# Designing a minibinder for an Archangium DUF4240 protein

The target is a DUF4240 domain-containing protein from Archangium.

Target sequence: MSQDDIAPWFWEVIERCKPSLATLSEWLESAKREDVENFQRFYLDAATCVAEAWNGPVVDGIEFSEDSTEDFTAWVVSQGRSVWQQAVDSSANQEALVREYWRVSEGEPSAYVAWSTEGVRGEYAGYLAPEAIAHAVYERRFGEDLLDVLAG

Starting 93-residue binder: GLTRRRFFSIVDFLLKARLAELEEGADPEERAAIEELLALIKEFFRRSPQGDDEEAFNAVVDEVEERHPDIVEAAIQAARRFGPYGDRFEAFR

Predicted structure:
Amino acid sequence: MSQDDIAPWFWEVIERCKPSLATLSEWLESAKREDVENFQRFYLDAATCVAEAWNGPVVDGIEFSEDSTEDFTAWVVSQGRSVWQQAVDSSANQEALVREYWRVSEGEPSAYVAWSTEGVRGEYAGYLAPEAIAHAVYERRFGEDLLDVLAG
Amino acid sequence: GLTRRRFFSIVDFLLKARLAELEEGADPEERAAIEELLALIKEFFRRSPQGDDEEAFNAVVDEVEERHPDIVEAAIQAARRFGPYGDRFEAFR
Repeated sequence: MSQDDIAPWFWEVIERCKPSLATLSEWLESAKREDVENFQRFYLDAATCVAEAWNGPVVDGIEFSEDSTEDFTAWVVSQGRSVWQQAVDSSANQEALVREYWRVSEGEPSAYVAWSTEGVRGEYAGYLAPEAIAHAVYERRFGEDLLDVLAG
Repeated sequence: GLTRRRFFSIVDFLLKARLAELEEGADPEERAAIEELLALIKEFFRRSPQGDDEEAFNAVVDEVEERHPDIVEAAIQAARRFGPYGDRFEAFR
């Protein structure tokens, strides 16, 4: 899908909530059902744009696995529209972003090192990332698996 | 996909929750043991930034499981609620 399919309000939510996962979960808890679904769609679409621009580089002799690529692309989206646009615009920009990602993630167990989990509800423990927490909130609020909803 | 970073994020979160449940001054040995496990996770990612060292990963999981099997089980159950990611983790173990 094209970059133009991602609604500007998605980026406004990211910018307003970052770096607090608790703040994002609170927004999702109060958002309309359709907005929770679309937030997750836009996150996945944004990550896909980065992955499509990604040429599987070897950076400083290190080749990215598919799992590490998924983590990196999700991190890029979590940083907001400006960082995301840099990544989508050029694979050369992605190399610089990979180095920044490595720097900020050194020794960090969280999947998306820029976002604090302080204040997140314990029942969301399986979803401790901005690209995932909508699933937890959706299931809690509506009793359905968001993966199934998005697939339908 | 499921990543070892995502799994350890859950374990880290649960260990910190357990630490927060301890009464100050009442459980110094358990507090120190939990802090040791948190440090093992931190060191794992310092040495393996992509989290792809399977042997080192399993060694840290085994240490957490030996001391806190309920936390490892809870982390697996939490990962399973995230659909295909949970199933992939079990295949890795």

Nothing here rests on measurement: every structure and every effect on binding is predicted.

## The binder's helices against the target's loops

The first variant changes the binder by R5K, K42L, F45H and R46L. R5, in helix 1, hydrogen-bonds to the backbone of target E108. From helix 2, K42 rests on target G107, F45 covers G107 to P109, and R46 grazes E106 and G107. Do these mutations damage the interface?

Prediction: Yes, binding likely suffers. No reliable pose emerges. Losing positive charge and a phenyl ring beside an acidic loop may both matter. The starting design remains the baseline, the best design so far.

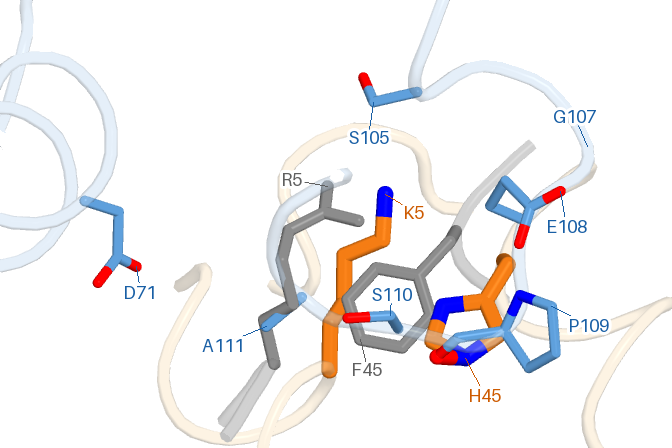
R5K and F45H near target G107 to A111, with old side chains gray, new ones orange and target residues blue. Here and below, any dashes link polar atoms that lie close in one sampled model; only those that persist from model to model count as bonds in the text.

D12P and F82I alter binder residues that lie against target P109 and against Y127, A132 and H135, respectively. Should this variant bind worse than the baseline?

Prediction: Yes, far worse. Its placement is uncertain. Proline probably disrupts helix 1, and isoleucine lacks the flat face that helix 4 offers the target's rings.

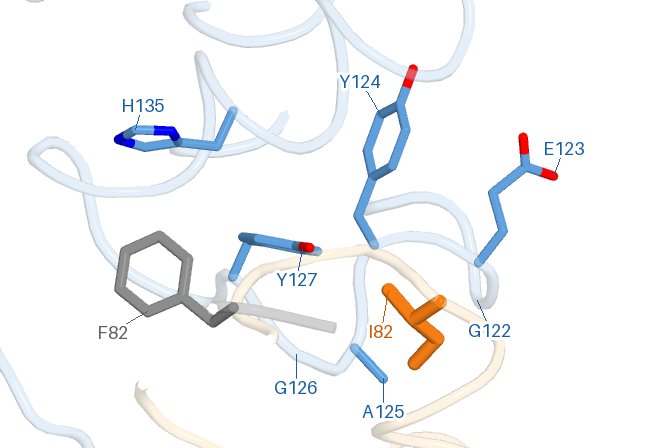
F82I overlaid on the baseline pose, near target G126, Y127 and H135.

D12G removes the side chain touching target P109, while A59E changes a helix 3 position with no lasting target contact. What happens to the bound state?

Prediction: It is destabilised. The binder finds no dependable pose. Glycine may loosen helix 1, and the added glutamate may be unwelcome near so acidic a target.

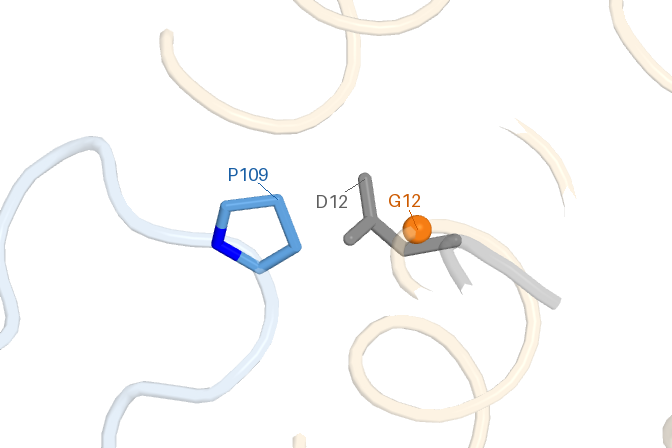
D12G beside target P109.

Suppose we swap in F13I and R46K. Binder F13 nestles among target T117, G122, A125 and L128, whereas R46 only skims E106 and G107. Is that an upgrade?

Prediction: No, a downgrade, with no trustworthy pose. R46K keeps its charge, so suspicion falls on isoleucine filling the phenyl ring's space poorly, though neither mutation is tested alone.

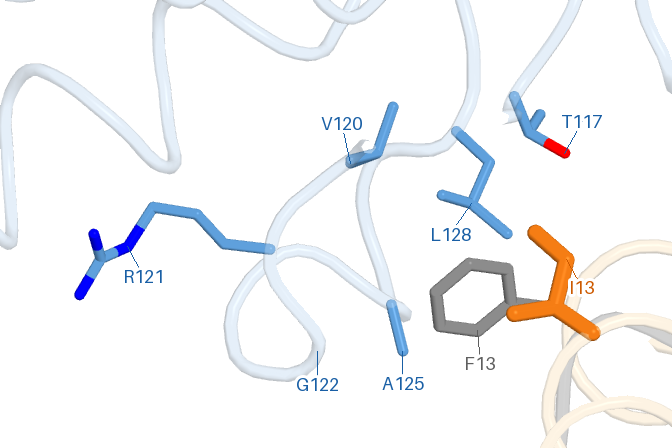
F13I overlaid on the baseline pose, among target T117, G122, A125 and L128.

## Charged contacts and the loop around target P109

Now take R6K, I41A, K42Y and R46M. Binder R6 forms salt bridges with target D71 and E131 and a hydrogen bond with Y112. I41 touches target P109, while K42 and, faintly, R46 touch G107. Is the interface harmed?

Prediction: Yes, binding likely weakens. Without a settled pose the cause is unclear, but helix 2 gives up both hydrophobic bulk and positive charge.

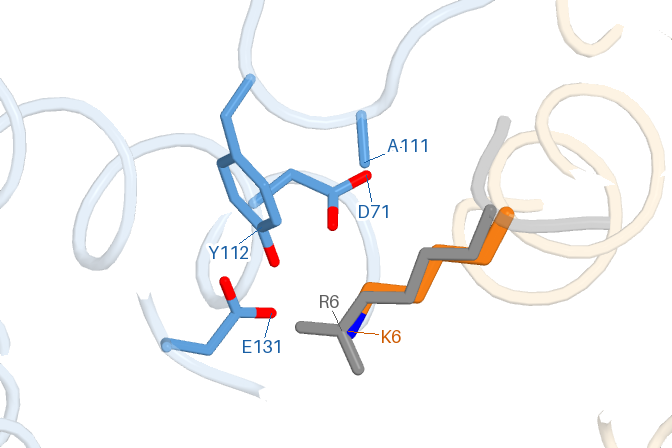
R6K overlaid on the baseline pose, near target D71, Y112 and E131.

Consider L2K and Q50E. Binder L2, in helix 1, just brushes target D67, and Q50, in a loop, hydrogen-bonds to target S68. Should we expect weaker binding than the baseline's?

Prediction: No, it should bind far better. K2 lies against target D67 and forms a salt bridge with E70, while E50 hydrogen-bonds to S65 as well as S68. Lysine plausibly suits the acidic patch, and a carboxylate readily accepts bonds from serine hydroxyls. The gain belongs to the pair, and comes although binder T3 leaves target D67 and binder R6 leaves target E131. This becomes the baseline.

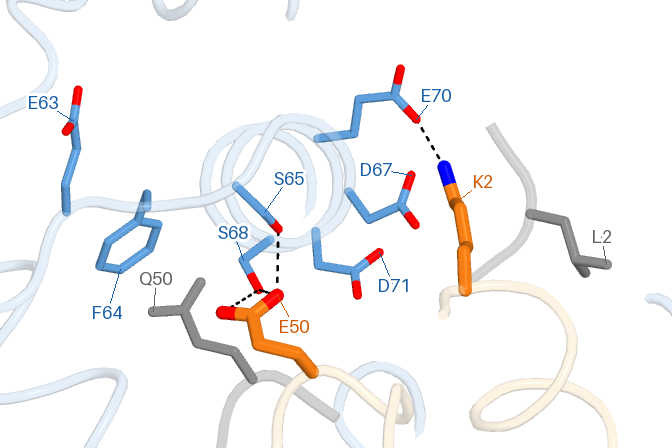
Q50E and L2K near target S65, D67, S68 and E70.

F45Y adds a hydroxyl to the ring covering target G107 to P109. R81P replaces a helix 4 arginine that makes a backbone hydrogen bond with target Y127 and a salt bridge with E139. How does the bound state respond?

Prediction: It is destabilised. The pose shifts, Y45 keeps no lasting contact, and P81 settles against target A132 and H135. Proline sacrifices the salt bridge and may distort the helix, so the hydroxyl cannot be blamed alone.

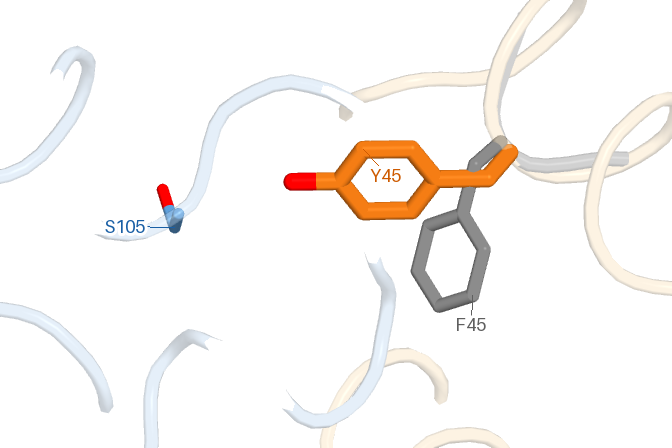
F45Y near target S105, with the old binder overlaid on the new pose.

Suppose we introduce K42R and F45H. In this baseline, binder K42 touches target G107 and pairs with E108, and F45 spans G107 to P109. Does that improve binding?

Prediction: No, it is a step down. R42 keeps G107 but loses the salt bridge, and H45 reaches only P109. The smaller, more polar ring probably covers this loop less well.

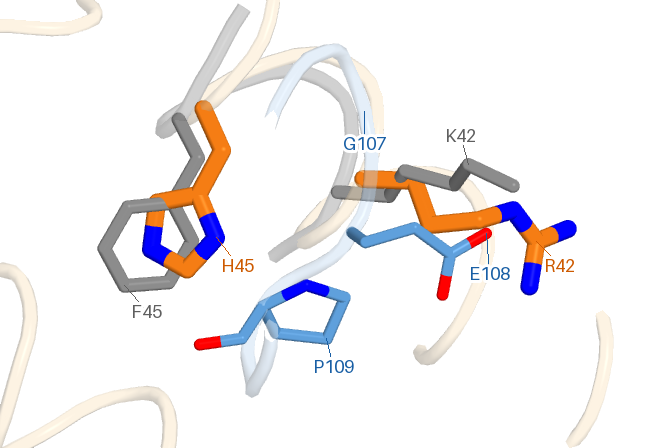
F45H and K42R beside target G107, E108 and P109.

Another variant combines K2L, F13L, F45H and R46E. Binder K2 pairs with target E70, and F13 sits in its pocket, now including target V120. F45 covers the target's P109 loop, which R46 skims. Does this damage the interface?

Prediction: Yes, binding likely suffers greatly. No credible pose remains. Losing the lysine and both phenyl rings, while placing an acid near target E106, offers several plausible causes.

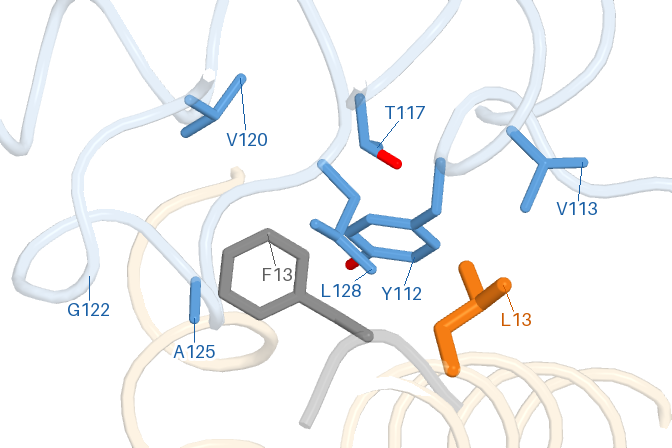
F13L among target T117, V120, A125 and L128.

Take K2M, A17E, E55D and Y85F. Of these binder positions, only K2 holds steady contacts, with target D67 and E70. Should the variant fall below the baseline?

Prediction: Yes, it should bind worse. In a shifted pose, M2 merely grazes target D67, E17 grazes G122, D55 has no steady partner and F85 meets E131. Binder T3 gains target D67 and D71, but binder F45 and A78 lose target E108 and A125. The missing salt bridge at position 2 is a likely contributor.

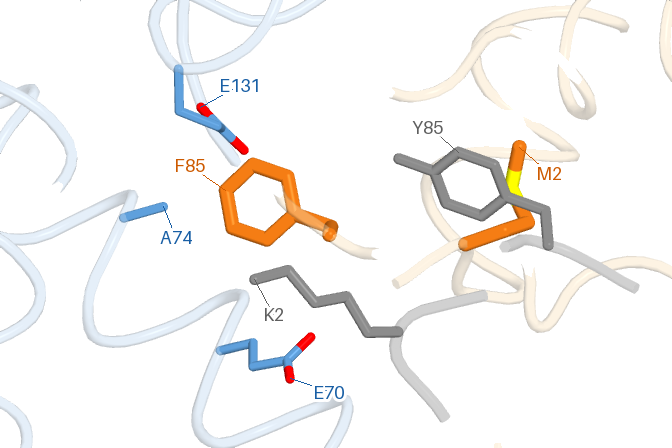
K2M and Y85F near target E70, A74 and E131, with the old binder overlaid on the new pose.

## Binder helices 1 and 4

S9Y enlarges a binder residue that lightly touches target P109, Y112 and L128, while F82V shrinks one resting on target Y127. What is the effect on the bound state?

Prediction: It is destabilised. Yet Y9 packs against target P109 and Y112, and V82 against G126 and Y127, so the contacts do not explain the loss.

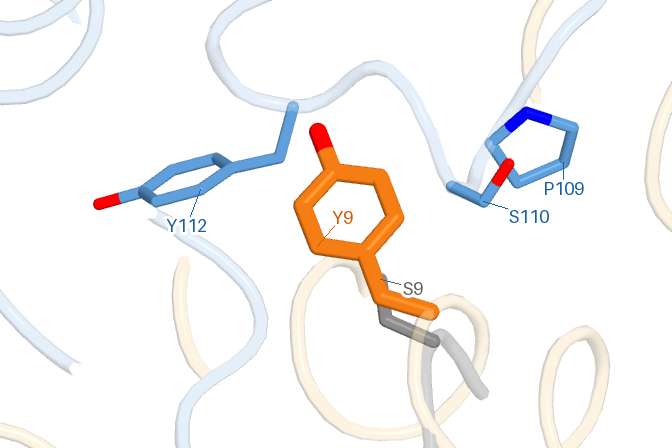
S9Y beside target P109, S110 and Y112.

Suppose we make R6V in helix 1, with Y85W, F89Y and E90R in helix 4. None of these binder residues has a lasting target contact in the baseline. Is this an upgrade?

Prediction: Yes, an upgrade. The pose shifts, and although binder A78 leaves target A125, the end of helix 4 engages. W85 lies against target Y127, A132, H135 and L147, and Y89 against L44, H135 and L147. R90 forms salt bridges with target D67 and E70, while V6 has no steady partner. Broad rings on a largely hydrophobic surface and a charge reversal beside acids probably share the credit. All four mutations enter the baseline.

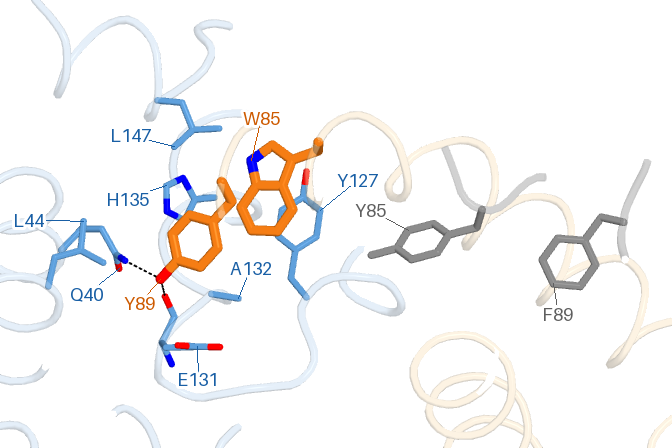
Y85W and F89Y near target L44, Y127, H135 and L147, with the old binder overlaid on the new pose.

R5M and I10Y both fall in helix 1, where binder R5 now pairs with target D71 and I10 rests on target A125. Do they hurt the interface?

Prediction: Yes, binding likely suffers badly. M5 only brushes target P109, and Y10 lies on A125 and G126. The lost salt bridge is a plausible cause, though tyrosine may also be too bulky here.

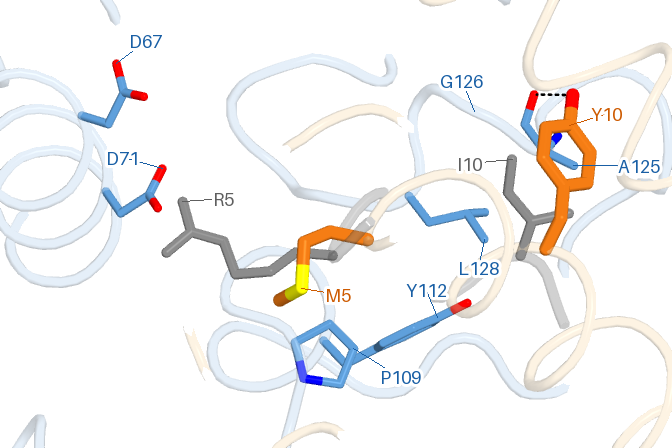
I10Y and R5M near target D71, P109, A125 and G126.

R88L and F92A alter the end of helix 4. Binder R88 forms salt bridges with target D145 and D148 and leans on L147, while F92 contacts target L44, L147, L150 and A151. Should binding be worse than the baseline's?

Prediction: Yes, worse. Neither new residue holds a contact, and the pose shifts. Binder W85 loses target Y127 and H135, and binder Y89 loses target L147, suggesting that the replaced pair helps seat the helix.

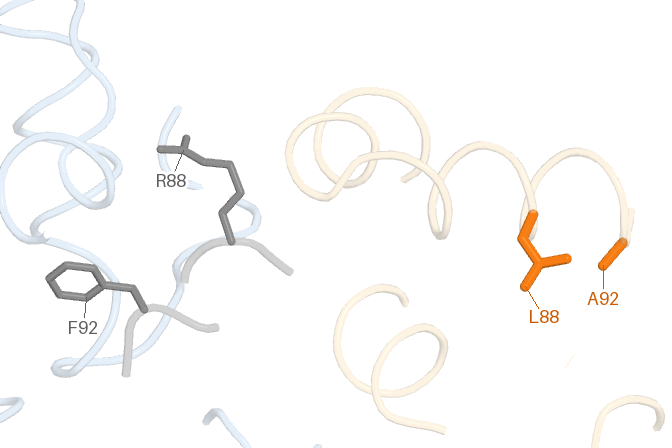
F92A and R88L, with the old binder overlaid on the new pose and no target residue near enough to draw.

Now consider D12A, F13R, F82R and Y89I. Binder D12 skims target P109 and Y112, and F13 fills the pocket by target L128. F82 meets target G126 and Y127, and Y89 meets L44, H135 and L147. How does the bound state fare?

Prediction: It is strongly destabilised, with no convincing pose. Even on an acidic target, arginine probably fits poorly where aromatic rings cover uncharged surface.

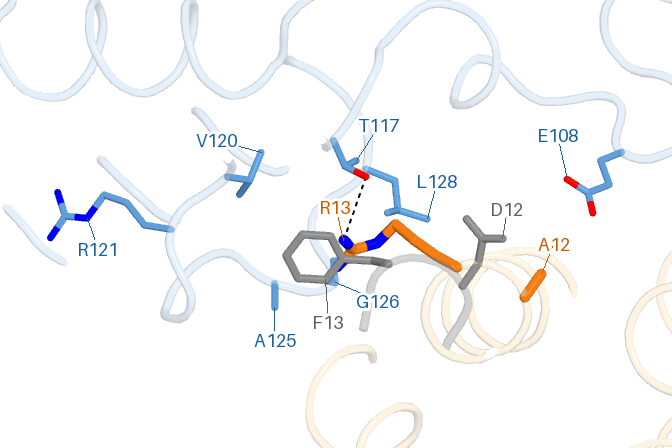
F13R and D12A near target E108, V120, A125 and L128.

Suppose we swap in S9A and F92L. Binder S9 now contacts target P109 and Y112, with a backbone hydrogen bond to the latter, and F92 sits among target L44, L147, L150 and A151. Is that a step up?

Prediction: Yes, an upgrade. A9 rests on target P109 and S110, and L92 keeps L44, L150 and A151. No richer set of contacts explains the gain. Alanine may steady helix 1, and leucine may fit the hydrophobic patch more comfortably. Both mutations are kept.

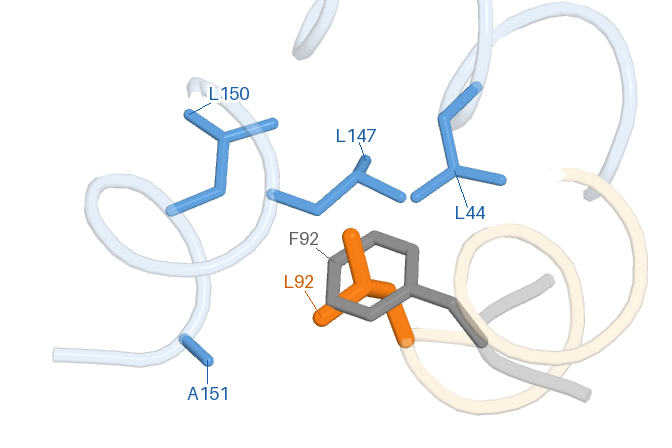
F92L among target L44, L147, L150 and A151.

## What this target wants

The best design carries L2K, R6V, S9A, Q50E, Y85W, F89Y, E90R and F92L. It is predicted to bind far better than the start, with a confidently modelled interface.

Final sequence: GKTRRVFFAIVDFLLKARLAELEEGADPEERAAIEELLALIKEFFRRSPEGDDEEAFNAVVDEVEERHPDIVEAAIQAARRFGPWGDRYRALR

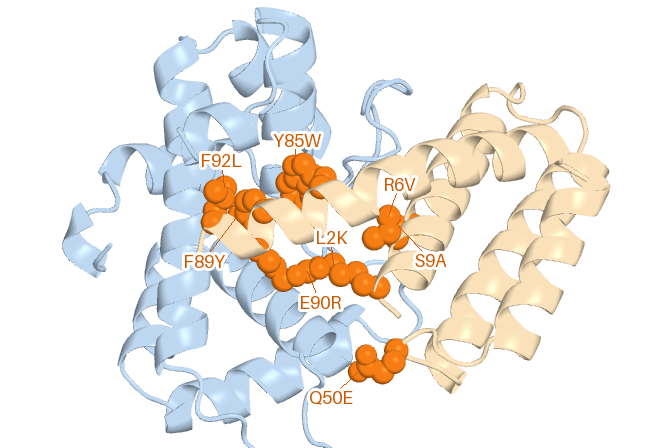
The whole final complex, with the target pale blue, the binder pale orange and side chains that differ from the start as orange spheres.

Because mutations always come in groups, each position's role is inferred. The predictions favor positive side chains facing the target's acids: binder K2, R5, R90 and R93 around target E70 and D71, and binder R88 at target D145 and D148. Binder E50 supplies a hydrogen-bond acceptor for target S68.

They also favor keeping binder F13 in the pocket by target V120 and L128, and binder F45, flanked by I41 and K42, on the target's G107 to P109 loop. A small residue suits binder position 9. On helix 4, large aromatics at 85 and 89 and leucine at 92 cover the target surface around L44, H135 and L147.

The predictions argue against prolines within the binder's helices, replacing F13, F45 or F82, neutralising the charges at 2, 5 or 88, and trimming position 92 to alanine.